Interviewer: What is the target?

Designer: Ribonuclease VapC from Devosia, possibly just one domain of it. The site is a patch of helices and loops, where hydrophobic side chains lie among charged ones.

Interviewer: The target sequence is: MIALDTNVLARLLVGDDEKQARAAQHLIAQHDSTDPIFVGREVIIELVWLLTARYEYPVDAVRAALDGLFMSANLAIEDEEMIKAAVYLAERTGADIADAIISAIAAQEGCAKIMTFDKDAAKRISGMELLA

The starting binder, a nanobody, is: QVQLQESGGGLVQPGGSLRLSCAASGFTVSDLPLRWYRQAPGEEREFVAFIFSLTDYTNYADSVKGRFTISRDNGKNTLYLQMNSLKPEDTAVYFCVAQEDLIRWSWGQGTQVTVSS

The two are predicted to dock like this:
Amino acid sequence: MIALDTNVLARLLVGDDEKQARAAQHLIAQHDSTDPIFVGREVIIELVWLLTARYEYPVDAVRAALDGLFMSANLAIEDEEMIKAAVYLAERTGADIADAIISAIAAQEGCAKIMTFDKDAAKRISGMELLA
Amino acid sequence: QVQLQESGGGLVQPGGSLRLSCAASGFTVSDLPLRWYRQAPGEEREFVAFIFSLTDYTNYADSVKGRFTISRDNGKNTLYLQMNSLKPEDTAVYFCVAQEDLIRWSWGQGTQVTVSS
């Protein structure tokens, strides 16, 4: 089983380098649900941040890009169902997608709460508490 | 079956304008991410513009920001590229592209744009 770095996924989602996108298409097409390519949950979080901060994607565009990954039978995304649930919760609450995923991971590890300086995150995500 | 047909290319003087059209069939233009690429002779294909499905978010290559506008008309099932303030370096074959899934991309045949005096 091989894995993808964040930049490979970014080329397919953004498409700002056709040659690299074509190389990624070729690689991923060699795999299917019986030999999928691994995508770590850390890569998903980095990708959300990259699309938001570097490419200035609005939240709806980030969500659509992630849906494209979830629909791929060629990828095995770590904790995919937990990540999908976190993305859905972020949509419903207006919370930041990355914060929602971080909160879901912490809950999966049995953490009682997450301390943050982010007032908006603390307001929108019940597992997050503002550190004053 | 996804099919894309570009039109509207031609010869234009520097500073002029053109509007490219990409007629789509086999899908609704609001349902897929759509892009324009261009390729000058002897060059690699270059990203030009992107419009997301389901949203109005757009993104442009730095070389065309402020001069080109990507849009779609859902009623005509057509993607557009409005090109203003054209420069000789915009001379290329322009392709519209539909991203059917993460790795399955469908390309049009292209339309030639030539900017010269």

How should we read the results?

Designer: Structures and outcomes alike are computed, not measured. Numbering runs sequentially along each chain. Changed residues belong to the binder, and the residues they touch belong to the target. Each step is compared with the baseline, the best design so far.

Interviewer: First, Asn59 to Ser and Trp105 to Ser. Asn59 grazes Val14 and Tyr55, while Trp105, in CDR3, rests on Leu12, Ala21 and Gln25. Does complementarity improve?

Designer: No, predicted binding worsens greatly. No reliable pose emerges, and the two effects can't be separated.

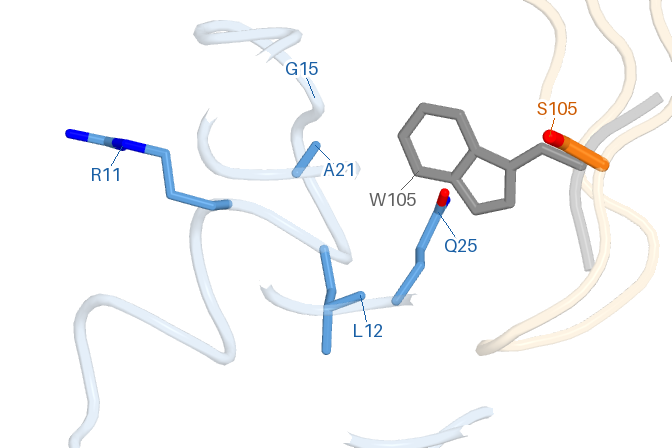
Trp105 to Ser near target Leu12, Ala21 and Gln25, with the old side chain gray, the new orange and the target blue. In every panel, a dashed line is a polar contact in that particular model; only those that persist from model to model count as bonds in the text.

Interviewer: Next, Arg35 to Met, Phe52 to Met, Tyr57 to Lys and Ile103 to His. Arg35, in CDR1, hydrogen-bonds to the Leu13 and Val14 backbone. Phe52 touches Ala61, Tyr57 meets the target's Tyr55, Tyr57 and Pro58, and Ile103 meets Gln25, Ile28 and Ala29. A tighter hold?

Designer: No, a far looser predicted hold, with no dependable placement. Methionine can't reproduce arginine's hydrogen bonds, one possible cause among several.

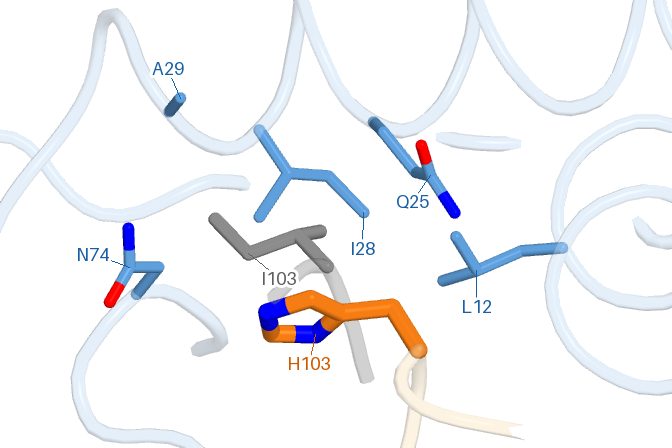
Ile103 to His near target Gln25, Ile28 and Ala29.

Interviewer: In CDR2, Phe50 to Leu and Tyr57 to Phe. Phe50 brushes Leu13 and target Tyr57; the binder's Tyr57 hydrogen-bonds to the Tyr55 backbone and lies against target Tyr57 and Pro58. An upgrade?

Designer: Yes, a predicted upgrade, and both enter the baseline. Phe57 packs against target Glu56, Tyr57, Pro58 and Ala61, while Leu50 grazes Val14 and target Tyr57. Broader packing may outweigh losing that hydrogen bond and the salt bridge from binder Glu44 to target Lys19.

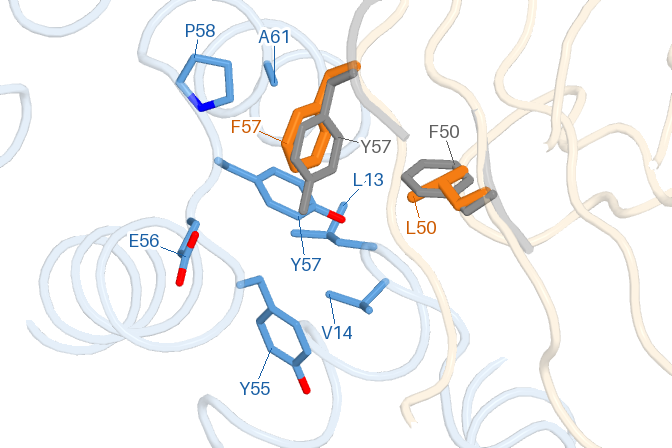
Tyr57 to Phe and Phe50 to Leu near target Val14, Tyr57 and Pro58.

Interviewer: Phe57 to Asp alters that ring, and Leu102 to Val alters a CDR3 contact with Leu12, Leu69 and Leu75. Is association disrupted?

Designer: Yes, severely, in the prediction. No convincing complex forms, plausibly because both changes remove hydrophobic surface.

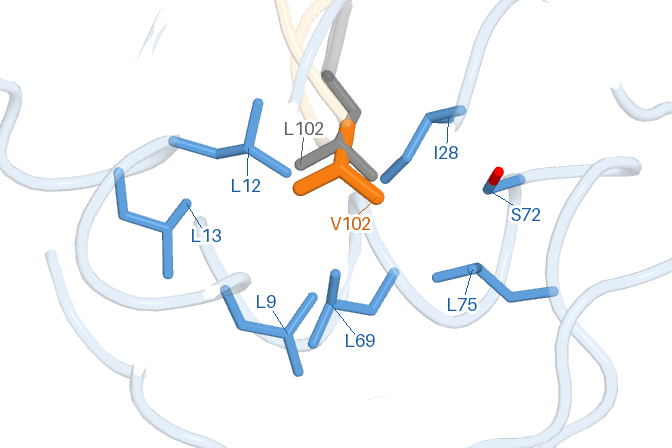
Leu102 to Val near target Leu12, Leu69 and Leu75.

Interviewer: Now Pro33 to Ser, Leu54 to Ser, Ile103 to Thr and Trp105 to Ser. The first two lack steady contacts. Ile103 touches Gln25, Ile28 and Ala29; Trp105 covers Leu12, Ala21 and Gln25. What happens to binding?

Designer: It is predicted to strengthen, so all four stay. Thr103 keeps Ile28 and Ala29, Ser105 hydrogen-bonds to Gln25, and Ser54 skims Arg63 and Ala64. Binder Leu32 and Leu102 reach target Gly68, and Arg35 trades Val14 for Leu12. Smaller side chains may let the loops settle differently. Ser105 also featured in the first step, so context matters.

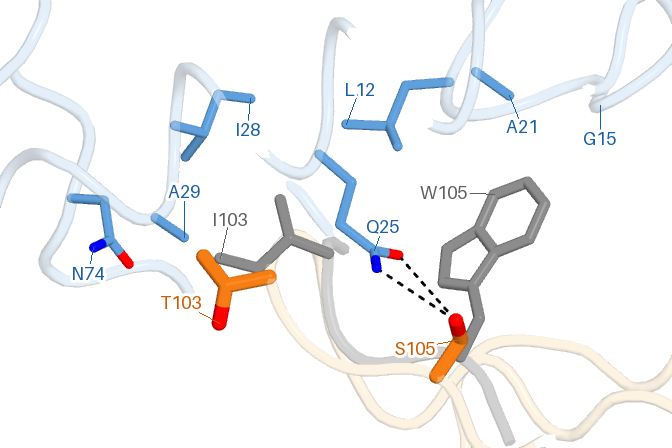
Ile103 to Thr and Trp105 to Ser near target Gln25, Ile28 and Ala29.

Interviewer: Would Arg35 to Thr with Ser54 to Gly be worth keeping? Arg35 now bonds to the Leu12 and Leu13 backbone, and Ser54 skims Arg63 and Ala64.

Designer: No, expected binding declines steeply, leaving no trustworthy pose. Threonine is probably too short to reach that backbone.

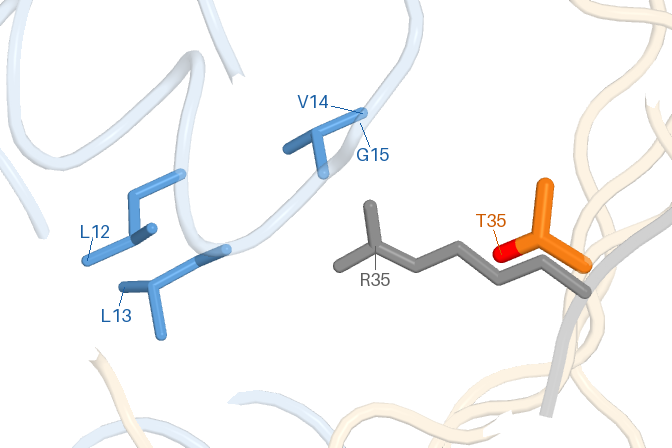
Arg35 to Thr near target Leu12 and Leu13.

Interviewer: Leu102 to Val and Thr103 to Arg? Leu102 contacts Leu12, Gly68, Leu69, Ser72 and Leu75; Thr103 contacts Ile28 and Ala29. Is the fit better?

Designer: No, modelled binding is much worse. Arg103 adds Asn74, but Val102 reaches only Leu12 and Ile28, likely underfilling the hydrophobic patch.

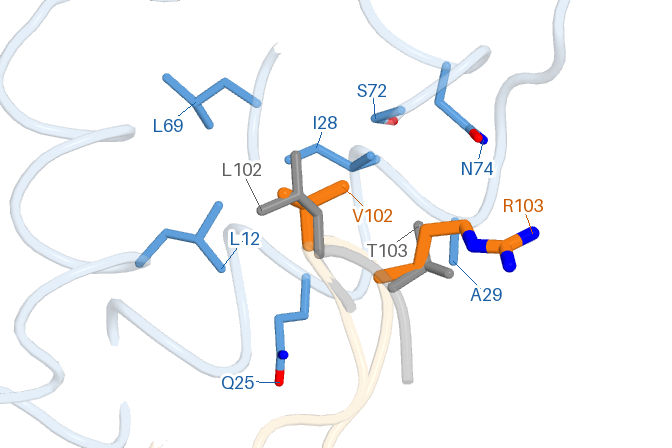
Leu102 to Val and Thr103 to Arg near target Leu12, Ile28 and Asn74.

Interviewer: Arg35 to Gln and Ser105 to Leu replace hydrogen-bonding partners of the Leu12–Leu13 backbone and Gln25, respectively. Could the hold tighten?

Designer: No, the computed hold is far looser, with no settled pose. Glutamine lacks arginine's reach and charge, and leucine's side chain can't hydrogen-bond; either could matter.

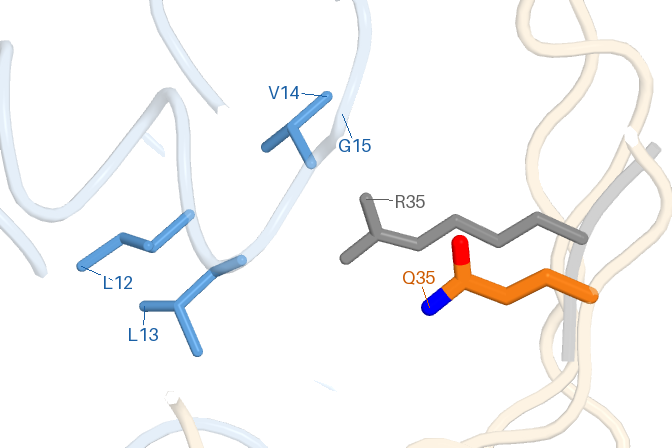
Arg35 to Gln near target Leu12 and Leu13.

Interviewer: Take Arg35 to Ser, Leu50 to Ile, Thr55 to Val and Gln99 to Glu. Arg35 holds that backbone, Leu50 rests on Val14, Thr55 on Asp60, and Gln99 grazes Leu12. Is that an upgrade?

Designer: No, a large predicted downgrade, without credible docking. Losing arginine is again a suspect, though three other changes cloud the reading.

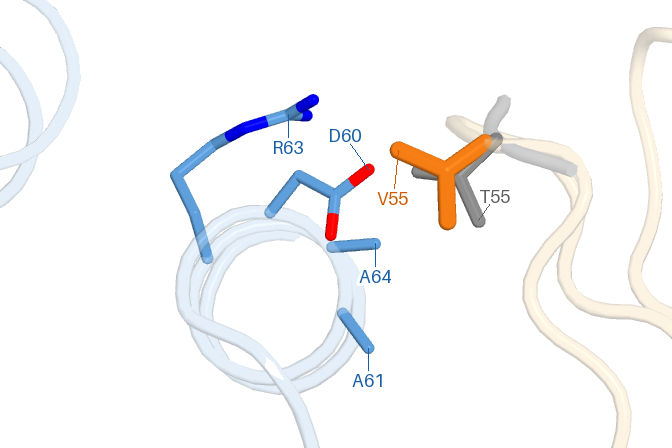
Thr55 to Val near target Asp60, with the variant laid onto the earlier pose.

Interviewer: Ser54 to Gly and Arg104 to Glu affect light contacts, the first with Arg63 and Ala64, the second with Gln25. Do they disrupt association?

Designer: Yes, predicted association suffers. Gly54 loses contact, while Glu104 still brushes Gln25. Both Gly68 contacts and Arg35's bond to Leu12 disappear, suggesting a shifted fit. A pose survives with Gly54, which points toward Thr35 as the larger problem in their earlier pairing.

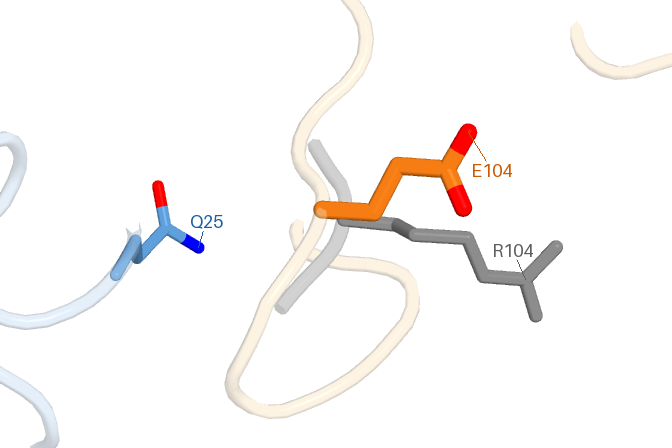
Arg104 to Glu near target Gln25.

Interviewer: What about Ser54 to Gly and Arg104 to Glu again, plus Ser53 to Tyr and Thr55 to Gly? Ser53 has no steady partner, and Thr55 touches Asp60.

Designer: Computed binding weakens. Tyr53 gains Ala64 and Glu104's backbone bonds to Gln25, but Gly55 loses Asp60, and the same Gly68 and Leu12 contacts vanish. Adjacent glycines may loosen CDR2.

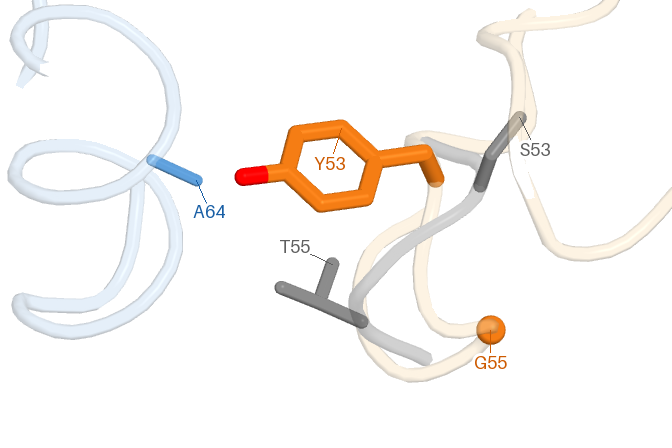
Thr55 to Gly and Ser53 to Tyr near target Ala64, with the old binder laid onto the new pose.

Interviewer: Then Arg35 to Trp, Leu50 to Thr, Thr103 to Arg and Arg104 to Glu. Their current partners are, in order, the Leu12–Leu13 backbone, Val14, Ile28 with Ala29, and, faintly, Gln25. Worth adopting?

Designer: No, predicted binding drops sharply. Trp35 bonds to the Val14 backbone instead and lies against Gly15. Thr50 only skims Val14, and although Arg103 adds Asn74, the Gly68 contacts go. Tryptophan's single donor is probably a poor substitute for arginine's several.

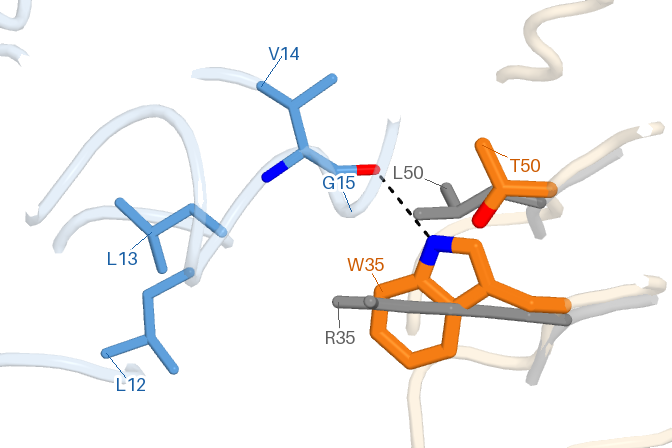
Arg35 to Trp and Leu50 to Thr near target Val14 and Gly15.

Interviewer: Phe52 to Asp and Leu102 to Ile? Phe52 lies against target Tyr57, Ala61 and Ala65, and Leu102 against Leu12, Gly68, Leu69, Ser72 and Leu75. Does complementarity improve?

Designer: Yes, modelled binding improves, and both join the baseline. Ile102 exchanges Gly68 for Ile28 and keeps the rest, so its shape may suit the patch. Asp52 merely grazes Ala64; the contacts don't explain why losing that ring is tolerated.

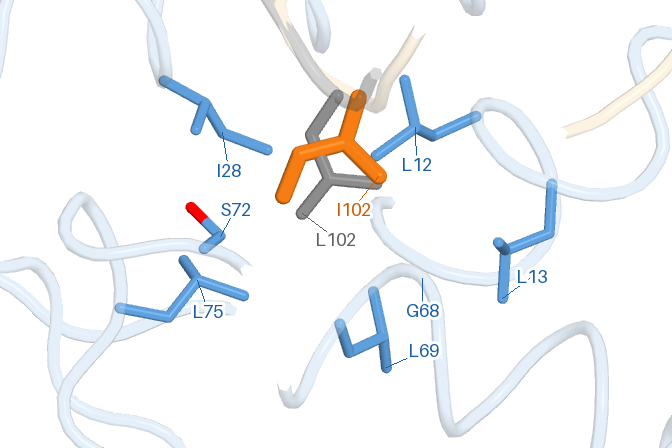
Leu102 to Ile near target Leu12, Ile28, Leu69 and Leu75.

Interviewer: Leu50 to Tyr and Arg104 to Leu, where Leu50 rests on Val14 and Arg104 brushes Gln25. A firmer hold?

Designer: No, a looser one is expected. Leu104 still brushes Gln25, but Tyr50 only grazes Leu13 and target Tyr57. Binder Arg35 and Gln99 both lose their bonds to Leu12, perhaps because the bulkier ring displaces them.

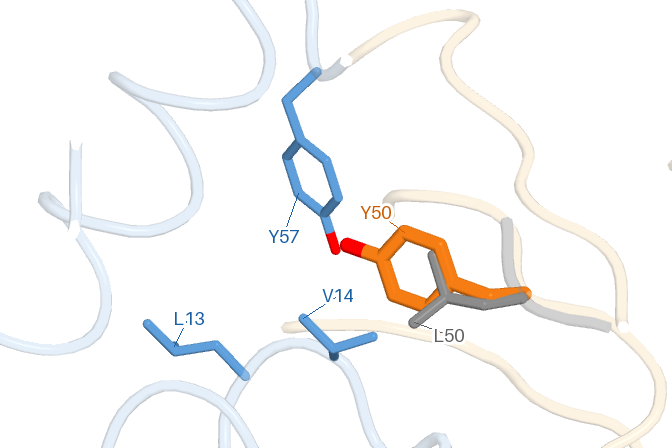
Leu50 to Tyr near target Leu13, Val14 and Tyr57.

Interviewer: Consider Asn59 to His, Asp101 to Arg, Ile102 to Phe and Arg104 to Tyr. Asn59 skims Val14 and Tyr55, Asp101 and Arg104 skim Gln25, and Ile102 sits among Leu12, Ile28, Leu69, Ser72 and Leu75. An upgrade?

Designer: No, a major predicted downgrade, with no reliable complex. Phenylalanine may crowd the patch, but nothing isolates it.

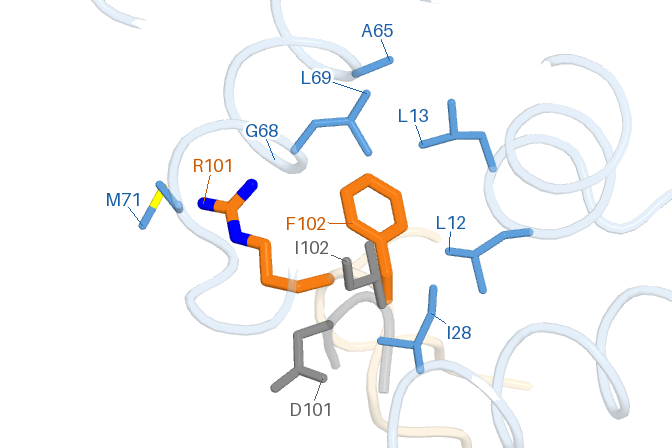
Ile102 to Phe and Asp101 to Arg near target Leu12, Ile28 and Leu69.

Interviewer: Arg35 to Pro and Ile102 to Val involve the Leu12–Leu13 backbone and that same patch. Is association disrupted?

Designer: Yes, heavily; the prediction finds no dependable pose. Proline donates no hydrogen bonds, and valine again probably falls short.

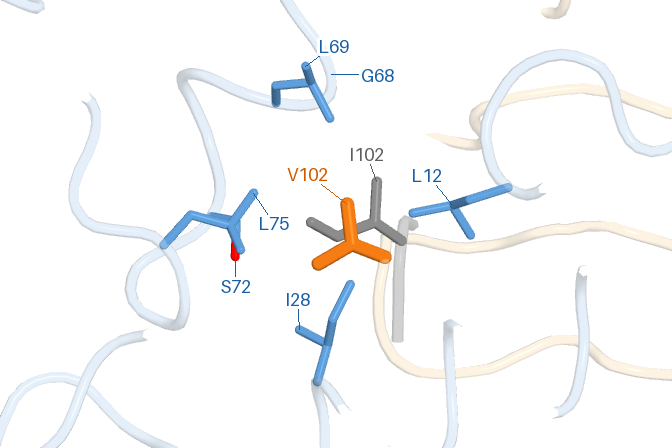
Ile102 to Val near target Leu12, Leu69 and Leu75.

Interviewer: What do Arg35 to Lys and Phe57 to Lys do? Arg35 bonds to Leu12 and Leu13, while Phe57 covers target Tyr57, Pro58 and Ala61.

Designer: They greatly weaken predicted binding, and placement is uncertain. Lysine keeps arginine's charge without its forked geometry, and at 57 it brings charge to a largely nonpolar surface. Either might be responsible.

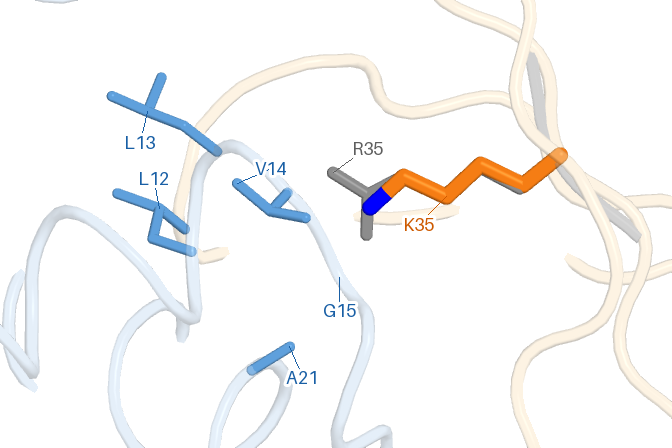
Arg35 to Lys near target Leu12 and Leu13, with the variant laid onto the earlier pose.

Interviewer: Would Arg35 to Tyr and Phe57 to Met, facing those same partners, be worth keeping?

Designer: No, computed binding declines drastically, with no convincing pose. Tyrosine likely can't match arginine's bonding, and methionine lacks a flat ring.

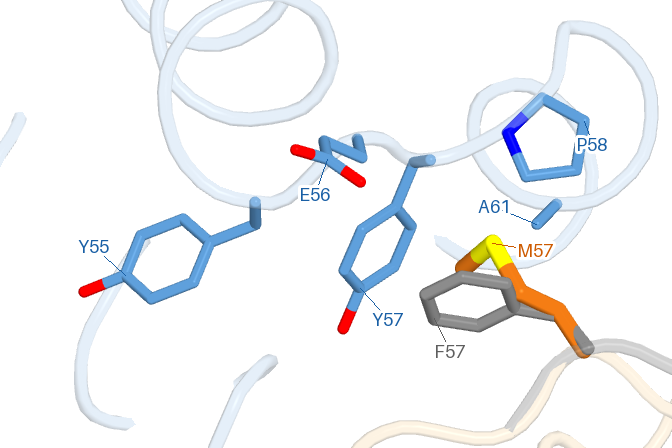
Phe57 to Met near target Tyr57, Pro58 and Ala61, with the variant laid onto the earlier pose.

Interviewer: Which design comes out best?

Designer: The baseline carrying Ser33, Leu50, Asp52, Ser54, Phe57, Ile102, Thr103 and Ser105. It has a confident modelled interface and far better predicted binding than the start.

Its sequence is: QVQLQESGGGLVQPGGSLRLSCAASGFTVSDLSLRWYRQAPGEEREFVALIDSSTDFTNYADSVKGRFTISRDNGKNTLYLQMNSLKPEDTAVYFCVAQEDITRSSWGQGTQVTVSS

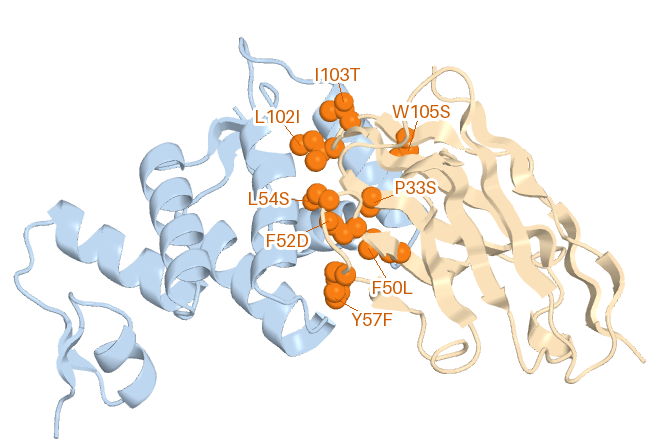
The final complex, target pale blue and binder pale orange, with changed side chains as orange spheres.

Interviewer: So what does this target want?

Designer: The predictions favor Arg35 bonding to the target's Leu12–Leu13 backbone, isoleucine or leucine at 102 against its hydrophobic patch, and an aromatic at 57 over target Tyr57 and Pro58. Supporting these are Leu50 on Val14, Thr55 on Asp60, Gln99 bonding to Leu12, Thr103 on Ile28 and Ala29, and Ser105 bonding to Gln25. The framework contributes too: binder Tyr37, Arg45 and Trp107 meet target Glu18, and binder Phe47 covers Gly15 and Asp16.

They disfavor replacing Arg35, valine at 102, charge at 57 and glycine at 54. Since changes always come in groups, these are recurring patterns rather than isolated effects.